User: How can an antibody grip a small polar site where a helix presents amides, a histidine and opposite charges, beside strands that mix acidic and greasy side chains? The target is a flagellar protein from an unclassified Enterococcus.

Target: MQAESKQTGSTKNQQHFAALIQQKQTAINVSNHAQKRLTDRELSLQEDDYQSIATALTELEEKGSKESLLVYKDMGLIADVHSRTIITAMGMNELHTVTNIDSATFIK

Starting Fv: VH: EVQLVESGGGLVKPGGSLKLSCAASGFTFSSYWMSWVRQTPEKRLEWVAMIIPSGGGTYYPDSVKGRFTISRDNAKNTLYLQMSSLRSEDTAMYYCARDDDDDAFHYWGQGTLVTVSS VL: DIQMTQSPASQSASLGESVTITCLASQTIHKYLAWYQQKPGKSPQLLIYAANKLADGVPSRFSGSGSGTKFSFKISSLQAEDFVSYYCQQTYLYPLTFGGGTKLEIK

The two are predicted to dock like this:
């Protein structure tokens, strides 16, 4: 069994895998591109994080937003509001210019 | 020169098992998302498994979920696909593919043929 | 799951002509679409990624366009080696899915 060599990888990969499971269970999708960017930056989203994002997306949809920047903890997330999909992700120090969005929200 | 070389294909009866290997060279294998993609006799392409760089996360379409297991050994630069409970519709050429940051399969192996037949 | 409807399934054309192949996605995939070429007996080769970006070493006669749900792939000034098969692939959401393919035949 080679699980020990993957403990750091398993913890971060468990977080990534949890994001895939969360996508199926909460109806929040994470795009292939966003998954790669989160993995590369060792950013992690847990069930509570996905609940906070889902609440924000519901509010944004009620306000008629279509594509939004979500600022959450140390992450910037670009989301397709109607499809409830995180399109891409970045660290806060990577945010410079964001185009093609109609709203921005700071989640807690 | 990126190279991906699949092996382990062959003839297998329904319900049987087979393990495919993909030997990688010419790049830092442990840094890449890897996938298996199959091509049916009707020439349709179907993605069948992915694995993240560390090996700790995997995803499958419903058609193979529970029957196929993708894994990797980063020390040996080798990707694997364990197939079990094989069905005739699993007959295909199986390719390993490197999934790059621009979200496309830039490199494919030559493929290994799996035939599931009575 | 996102279905990719590729058309036409086959196309005849002459050397020097241009052809356009279309892929429709069942829901928006934004720009996350790739195009592959496959020669008989060989594995697929990437031509276009992110809907319109040429992969390294791909001749400029190949181009892609579109976003959202409708995508086009064009070959200008067809060469003899271009009469092979082409596939689109959405790379946006798992499961990743391919179009049904287009076989390009010399007239």
């Amino acid at each position: 069994m080679q699980a020990e060599s993957k403990q750091t990888g398993s913890t971060k990969n468990q977080q990534h895998f949890a994001a895939l499971i969360q996508q199926k269970q909460t109806a929040i999708n994470v795009s292939n591109h966003a998954q790669k960017r989160l993995t590369d930056r060792e950013l992690s989203l847990q069930e509570d994080d996905y609940q906070s994002i889902a609440t924000a997306l519901t509010e944004l949809e009620e306000k008629g937003s279509k594509e939004s920047l979500l600022v959450y903890k140390d992450m910037g997330l670009i989301a397709d509001v109607h499809s409830r999909t995180i399109i891409t992700a970045m660290g806060m120090n990577e945010l410079h210019t964001v185009t093609n969005i109609d709203s921005a929200t700071f989640i807690k | 020169e990126v190279q991906l070389v699949e092996s382990g294909g062959g003839l297998v009866k329904p319900g049987g098992s087979l393990k495919l290997s993909c030997a990688a060279s010419g790049f830092t294998f442990s840094s890449y998302w890897m996938s298996w993609v199959r091509q049916t006799p009707e020439k349709r392409l179907e993605w069948v498994a992915m694995i993240i760089p560390s090996g700790g996360g995997t995803y499958y379409p419903d058609s193979v979920k529970g029957r196929f297991t993708i894994s990797r050994d980063n020390a040996k630069n080798t990707l694997y696909l364990q197939m079990s409970s094989l069905r005739s519709e699993d007959t295909a050429m199986y390719y390993c593919a490197r999934d790059d940051d621009d979200d496309a399969f830039h490199y494919w192996g030559q493929g290994t043929l799996v035939t599931v037949s009575s | 799951d996102i279905q990719m409807t590729q058309s036409p399934a086959s196309q005849s054309a002459s050397l020097g002509e241009s052809v356009t192949i279309t892929c429709l996605a069942s829901q928006t995939i934004h720009k996350y679409l790739a195009w592959y070429q496959q020669k008989p007996g060989k594995s697929p080769q990437l031509l276009i990624y992110a809907a319109n970006k040429l992969a390294d070493g791909v001749p400029s006669r190949f181009s892609g366009s579109g976003s959202g749900t409708k995508f086009s792939f064009k070959i200008s000034s067809l060469q003899a080696e271009d009469f092979v098969s082409y596939y689109c692939q959405q790379t946006y959401l798992y499961p990743l899915t391919f179009g049904g393919g287009t076989k390009l035949e010399i007239k």

Model: Polar groups that give up water need well-placed partners in return. Initially, heavy chain (HC) Trp33 and three CDR-H3 aspartates surround target Lys36, while the light chain (LC) covers Asn32 and reaches the strands. Numbering is sequential along each chain. All structures here are modelled, and each mutation's effect is inferred from the predicted interface, not measured.

User: What happens with HC Trp33Tyr, Gly56Ser and Asp103Thr plus LC Thr91Val?

Model: This variant scores far below the baseline, our starting design. Trp33 lies against target Gln35, Lys36 and Thr39, and Asp103 engages His33 and Lys36. The variant has no reliable placement, so its contacts cannot be compared.

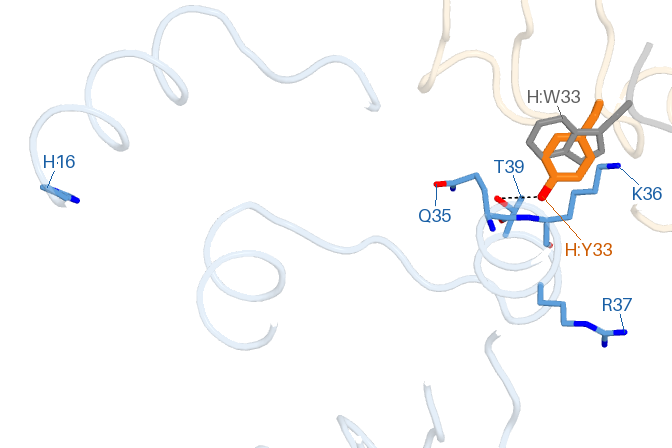
HC Trp33Tyr near target Gln35, Lys36 and Thr39, with the old side chain gray, the new orange and target residues blue. Each close-up shows one of several predicted models, with close polar atoms joined by dashes; the discussion ignores those that don't recur across predictions.

User: And HC Ile52Gly, Gly56Ser and Asp103Gly with LC Tyr92Leu?

Model: It is predicted to bind more weakly. Gly103 gives up the hydrogen bond to target His33 and the salt bridge to Lys36, Leu92 loses target Thr85, and the antibody shifts. Any of these could contribute.

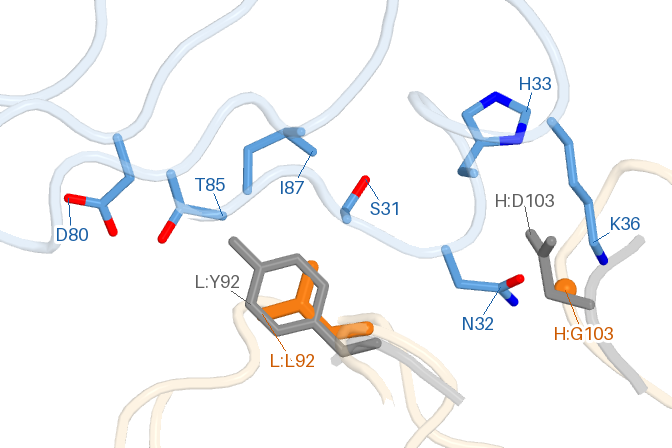
LC Tyr92Leu and HC Asp103Gly near target Ser31, His33 and Lys36.

User: What about HC Gly55Asp, Thr58Asp and Tyr59Arg with LC Tyr32Leu?

Model: The result is far below the baseline, without a dependable binding arrangement. Of the replaced residues, only Tyr32 steadily touches the target, at His33 and Ile87. Losing that ring may matter, as may three new charges in CDR-H2.

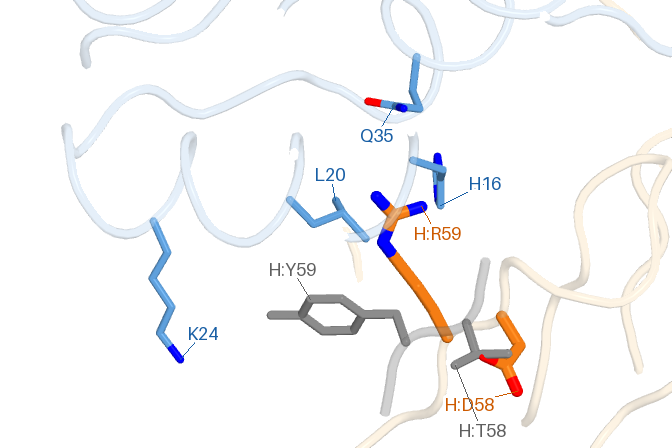
HC Tyr59Arg and Thr58Asp with target His16, Leu20, Lys24 and Gln35.

User: How do HC Gly57Ser and Asp99Tyr fare with LC Tyr92Glu and Tyr94His?

Model: Weaker binding is predicted. Tyr99 hydrogen-bonds to target Asn32 but cannot keep the salt bridge to Lys36. As the antibody shifts, HC Asp100 and Asp103 also lose their bonds to that lysine, plausibly leaving its charge poorly compensated.

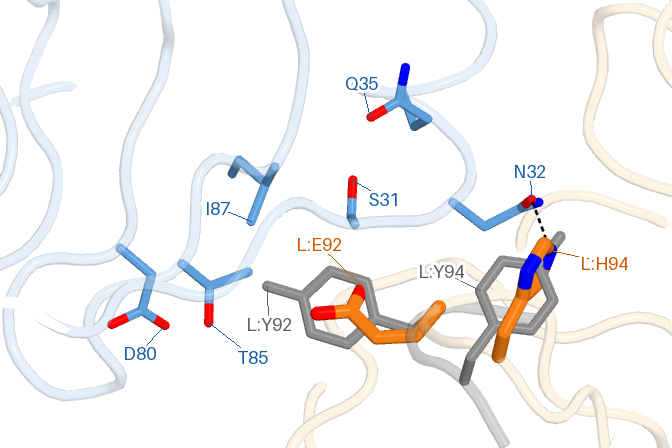
LC Tyr92Glu and Tyr94His near target Ser31, Asn32 and Gln35.

User: And HC Gly57Asn with LC Tyr92Phe?

Model: It scores about level with the baseline. Phe92 keeps the tyrosine's contacts and adds target Ile87, while LC His30 loses its hydrogen bond to target Asp80. Asn57 stays clear of the target.

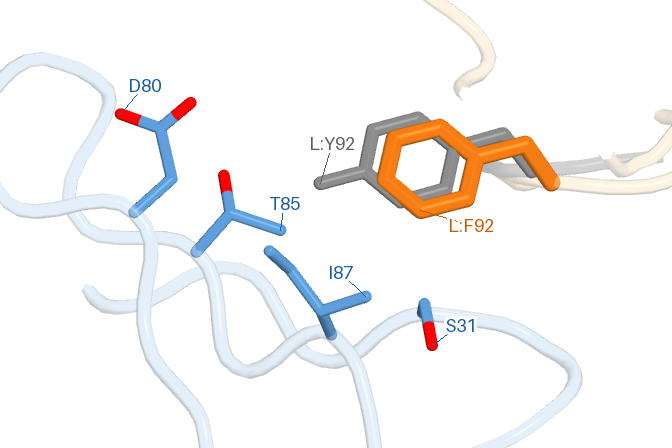
LC Tyr92Phe near target Ser31, Thr85 and Ile87.

User: What if HC Trp33Tyr, Gly56Ser and Asp103Thr come with LC Tyr94His?

Model: Predicted binding is essentially unchanged. Thr103 only rests against target His33, but Tyr33 hydrogen-bonds to Asp40 and the Lys36 backbone, perhaps compensating. His94 still bonds to target Asn32. The same HC mutations appear in the first variant, so their LC company evidently matters.

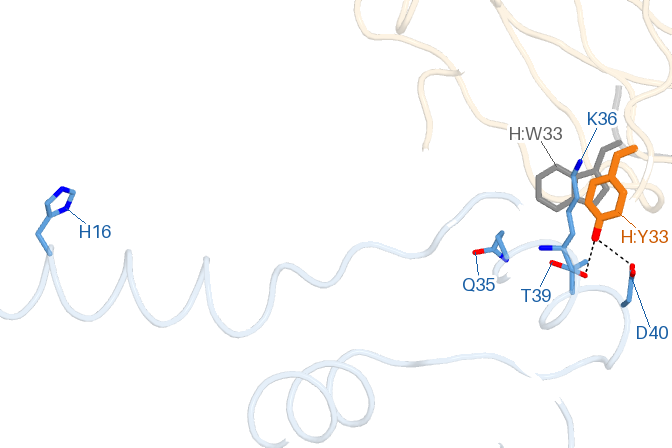
HC Trp33Tyr near target Lys36, Thr39 and Asp40.

User: What does LC Tyr92His do alone?

Model: It scores above the baseline and replaces it. This CDR-L3 residue keeps its backbone hydrogen bond to target Asn32 but leaves Ser31 and Thr85. LC Leu96 now meets Asn32, yet it also does so in unimproved variants, so contacts do not explain the gain.

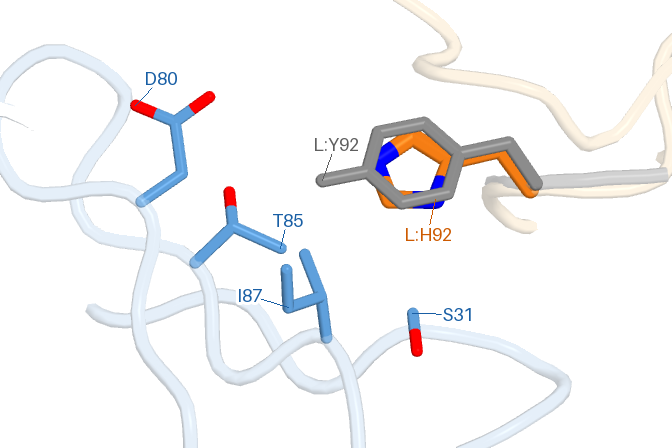
LC Tyr92His near target Ser31, Thr85 and Ile87.

User: From there, what about HC Pro53Lys and Gly57Ser with LC Lys31Ala and Tyr94Gln?

Model: This variant is predicted to bind more tightly, and all four mutations join the baseline. Proline makes no steady contact, whereas Lys53 forms a salt bridge with target Asp40, which also gains a hydrogen bond from HC Trp33. Gln94 preserves the hydrogen bond to target Asn32, though LC Thr91 loses its own. Ser57 and Ala31 remain off the interface. Pairing Asp40 is a plausible cause, but nothing isolates it.

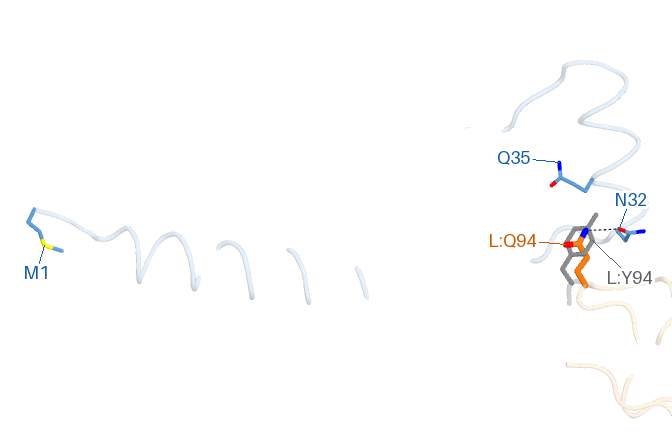
LC Tyr94Gln near target Asn32 and Gln35.

User: And HC Ile52His and Asp103Asn with LC His92Thr and Gln94Thr?

Model: Together they score far below the baseline. His52 gains a hydrogen bond to target Asp40, but neutral Asn103 loses the bonds to His33 and Lys36, and the shorter Thr94 only grazes Asn32. Those polar losses may outweigh the gain.

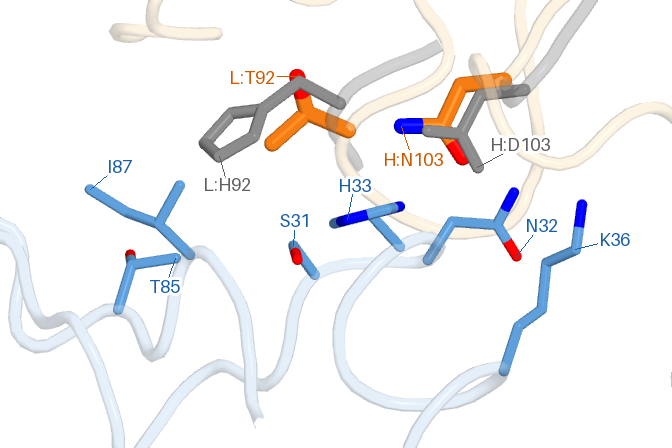
HC Asp103Asn and LC His92Thr near target Asn32, His33 and Lys36.

User: What about LC Tyr32Phe?

Model: It scores on a par with the baseline. Either ring sits against target His33 and Ile87, suggesting that the hydroxyl contributes little here.

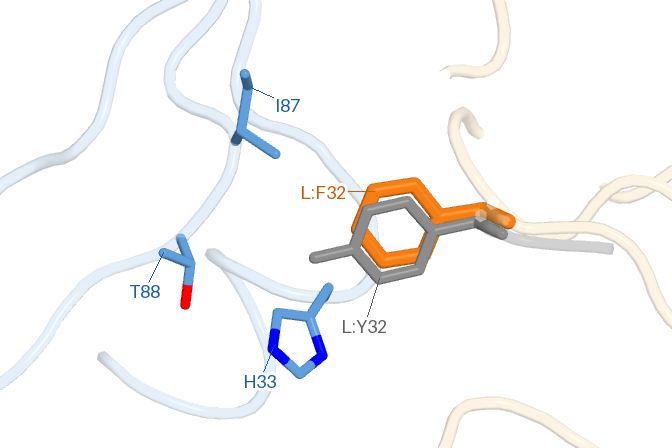
LC Tyr32Phe near target His33 and Ile87.

User: How about HC Trp33Tyr, Lys53Ser and Asp103Gly with LC His92Leu?

Model: Much weaker binding is predicted. Tyr33 touches only target Lys36 and Ser53 makes no steady contact, so Asp40 loses both partners. Gly103 also drops the bonds to target His33 and Lys36, probably compounding the loss.

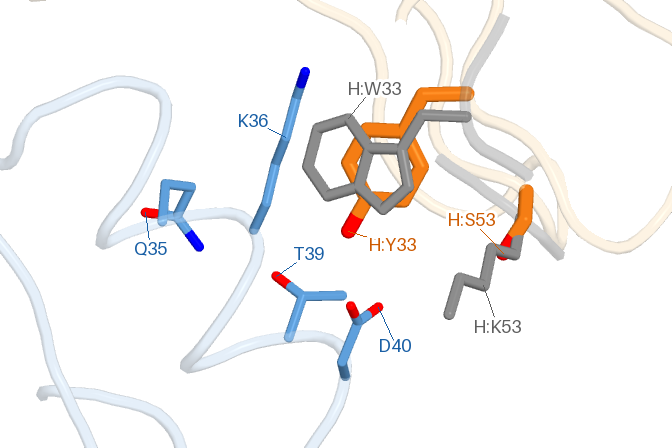
HC Trp33Tyr and Lys53Ser near target Lys36, Thr39 and Asp40.

User: And HC Ile52Ser with LC Thr91Val?

Model: The pair scores above the baseline and is carried forward. Ser52 only brushes target Thr39, where isoleucine sits snugly, and position 91 skims Asn32 either way. HC Tyr59 takes over target Gln35 from Trp33. These small changes offer no clear explanation, but Val91, also in the first variant, is acceptable in this setting.

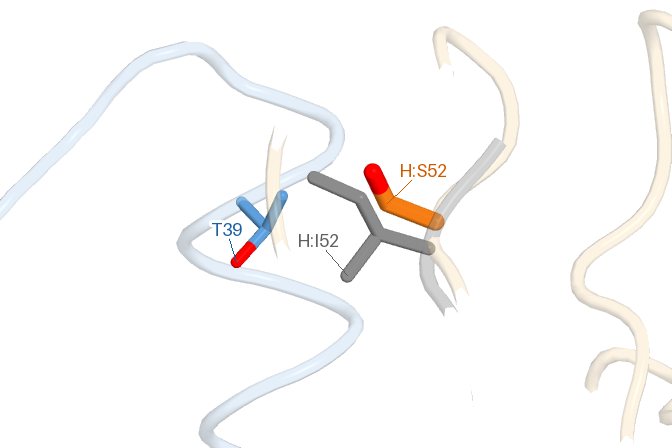
HC Ile52Ser near target Thr39.

User: What about HC Tyr59Ile with LC Thr28Arg?

Model: Predicted binding stays about the same. Arg28 forms salt bridges with target Glu67 and Asp80, where threonine makes only glancing contact with Asp80, while Ile59 leaves Gln35. The effects may cancel, or both may be small.

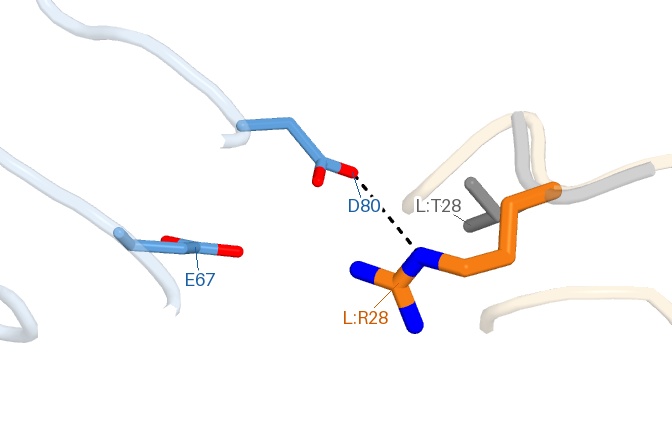
LC Thr28Arg near target Glu67 and Asp80.

User: And HC Asp99His?

Model: It roughly matches the baseline. A hydrogen bond replaces the salt bridge to target Lys36, and HC Asp100 loses its backbone bond there. HC Asp103 still supplies a countercharge, which may suffice.

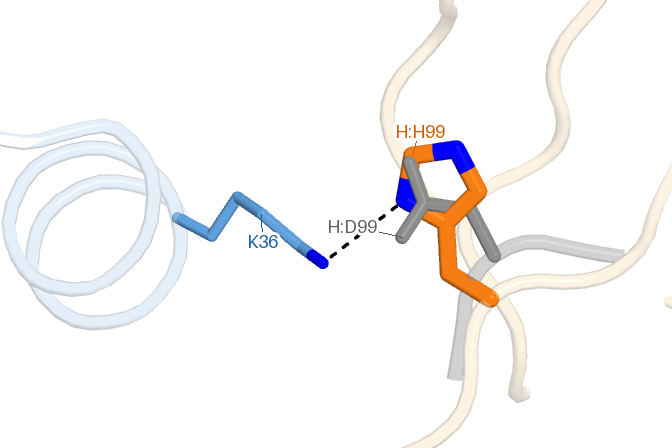
HC Asp99His near target Lys36.

User: What of HC Trp33Leu and Tyr59Leu with LC Tyr32Ile and Leu96Phe?

Model: This variant scores far below the baseline and cannot be placed with confidence. It removes three rings that contact the target helix and enlarges the side chain against target Asn32. Shape complementarity probably suffers, though no single mutation can be blamed.

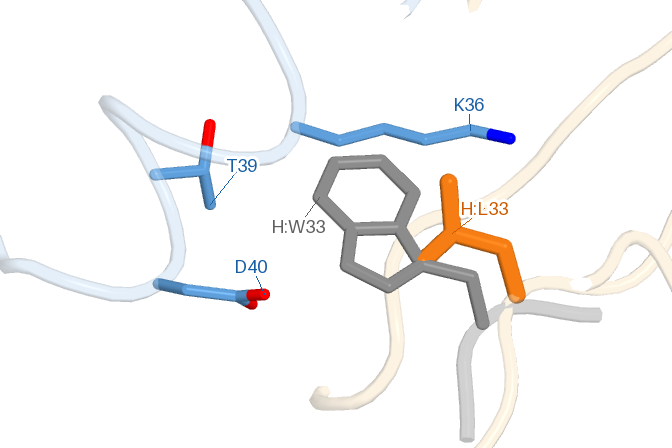
HC Trp33Leu near target Lys36, Thr39 and Asp40.

User: And HC Trp33Phe and Asp103Gly with LC His92Leu and Leu93Ser?

Model: It is predicted to bind far more weakly. Phe33 still covers target Lys36 and Thr39 but has no donor for Asp40. Gly103 loses its bonds to target His33 and Lys36, and Ser93 leaves Ser31. New contacts, including Leu92 with target Ile87, apparently cannot compensate.

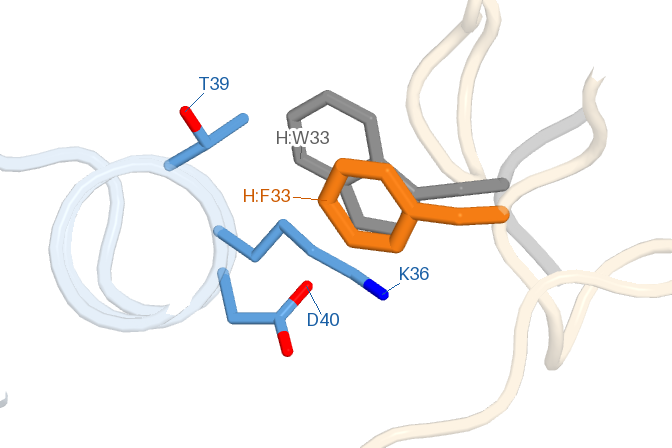
HC Trp33Phe near target Lys36, Thr39 and Asp40.

User: What about HC Tyr59Pro with Asp99Asn?

Model: The variant scores about even with the baseline. Asn99 trades the salt bridge for a hydrogen bond to target Lys36, and Pro59 leaves Gln35. Neither the charge at 99 nor the ring at 59 appears essential.

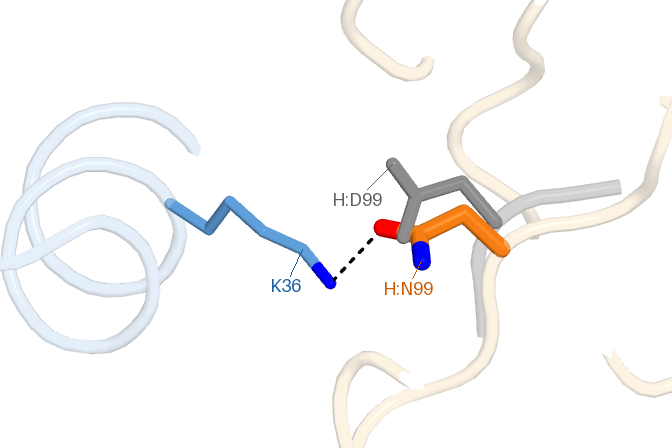
HC Asp99Asn near target Lys36.

User: Which design comes out best overall?

Model: The one carrying HC Ile52Ser, Pro53Lys and Gly57Ser with LC Lys31Ala, Thr91Val, Tyr92His and Tyr94Gln. It scores far above the start, with a confidently predicted interface.

Final Fv: VH: EVQLVESGGGLVKPGGSLKLSCAASGFTFSSYWMSWVRQTPEKRLEWVAMISKSGGSTYYPDSVKGRFTISRDNAKNTLYLQMSSLRSEDTAMYYCARDDDDDAFHYWGQGTLVTVSS VL: DIQMTQSPASQSASLGESVTITCLASQTIHAYLAWYQQKPGKSPQLLIYAANKLADGVPSRFSGSGSGTKFSFKISSLQAEDFVSYYCQQVHLQPLTFGGGTKLEIK

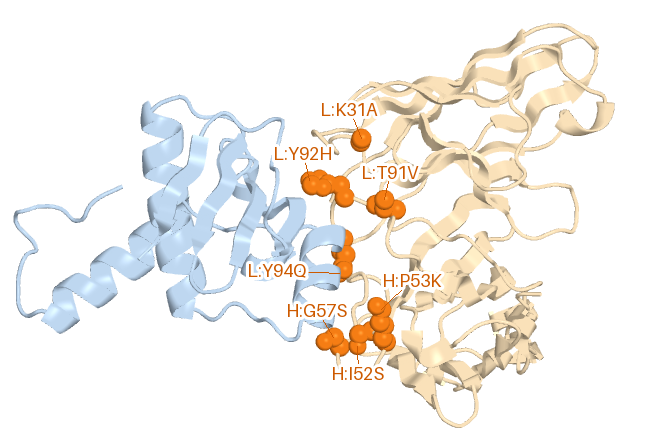
The whole final complex, with the target pale blue, the binder pale orange and side chains that differ from the start as orange spheres.

User: So what does this target want from a binder?

Model: The predictions favor polar partners along its helix. For target Lys36 and His33, that means aspartate at HC 103, although threonine is tolerated in one combination. HC 99 can be aspartate, asparagine or histidine, each bonding to Lys36. For target Asp40, they favor lysine at HC 53 and a hydrogen-bonding aromatic at HC 33, preferably tryptophan.

Target Asn32 is served by the backbone of LC 92, where histidine does best, a hydrogen-bonding side chain such as glutamine at LC 94, and leucine at LC 96. Tyrosine or phenylalanine at LC 32 covers target His33, while LC His30 reaches target Glu67, Asp80 and Ile87.

The predictions argue against stripping several partners from Lys36 or Asp40, or swapping the contacting rings for aliphatic side chains together. HC Gly103 and LC Leu92 always appear together and always score below the baseline, so that pairing is best avoided, though neither is shown to be the cause.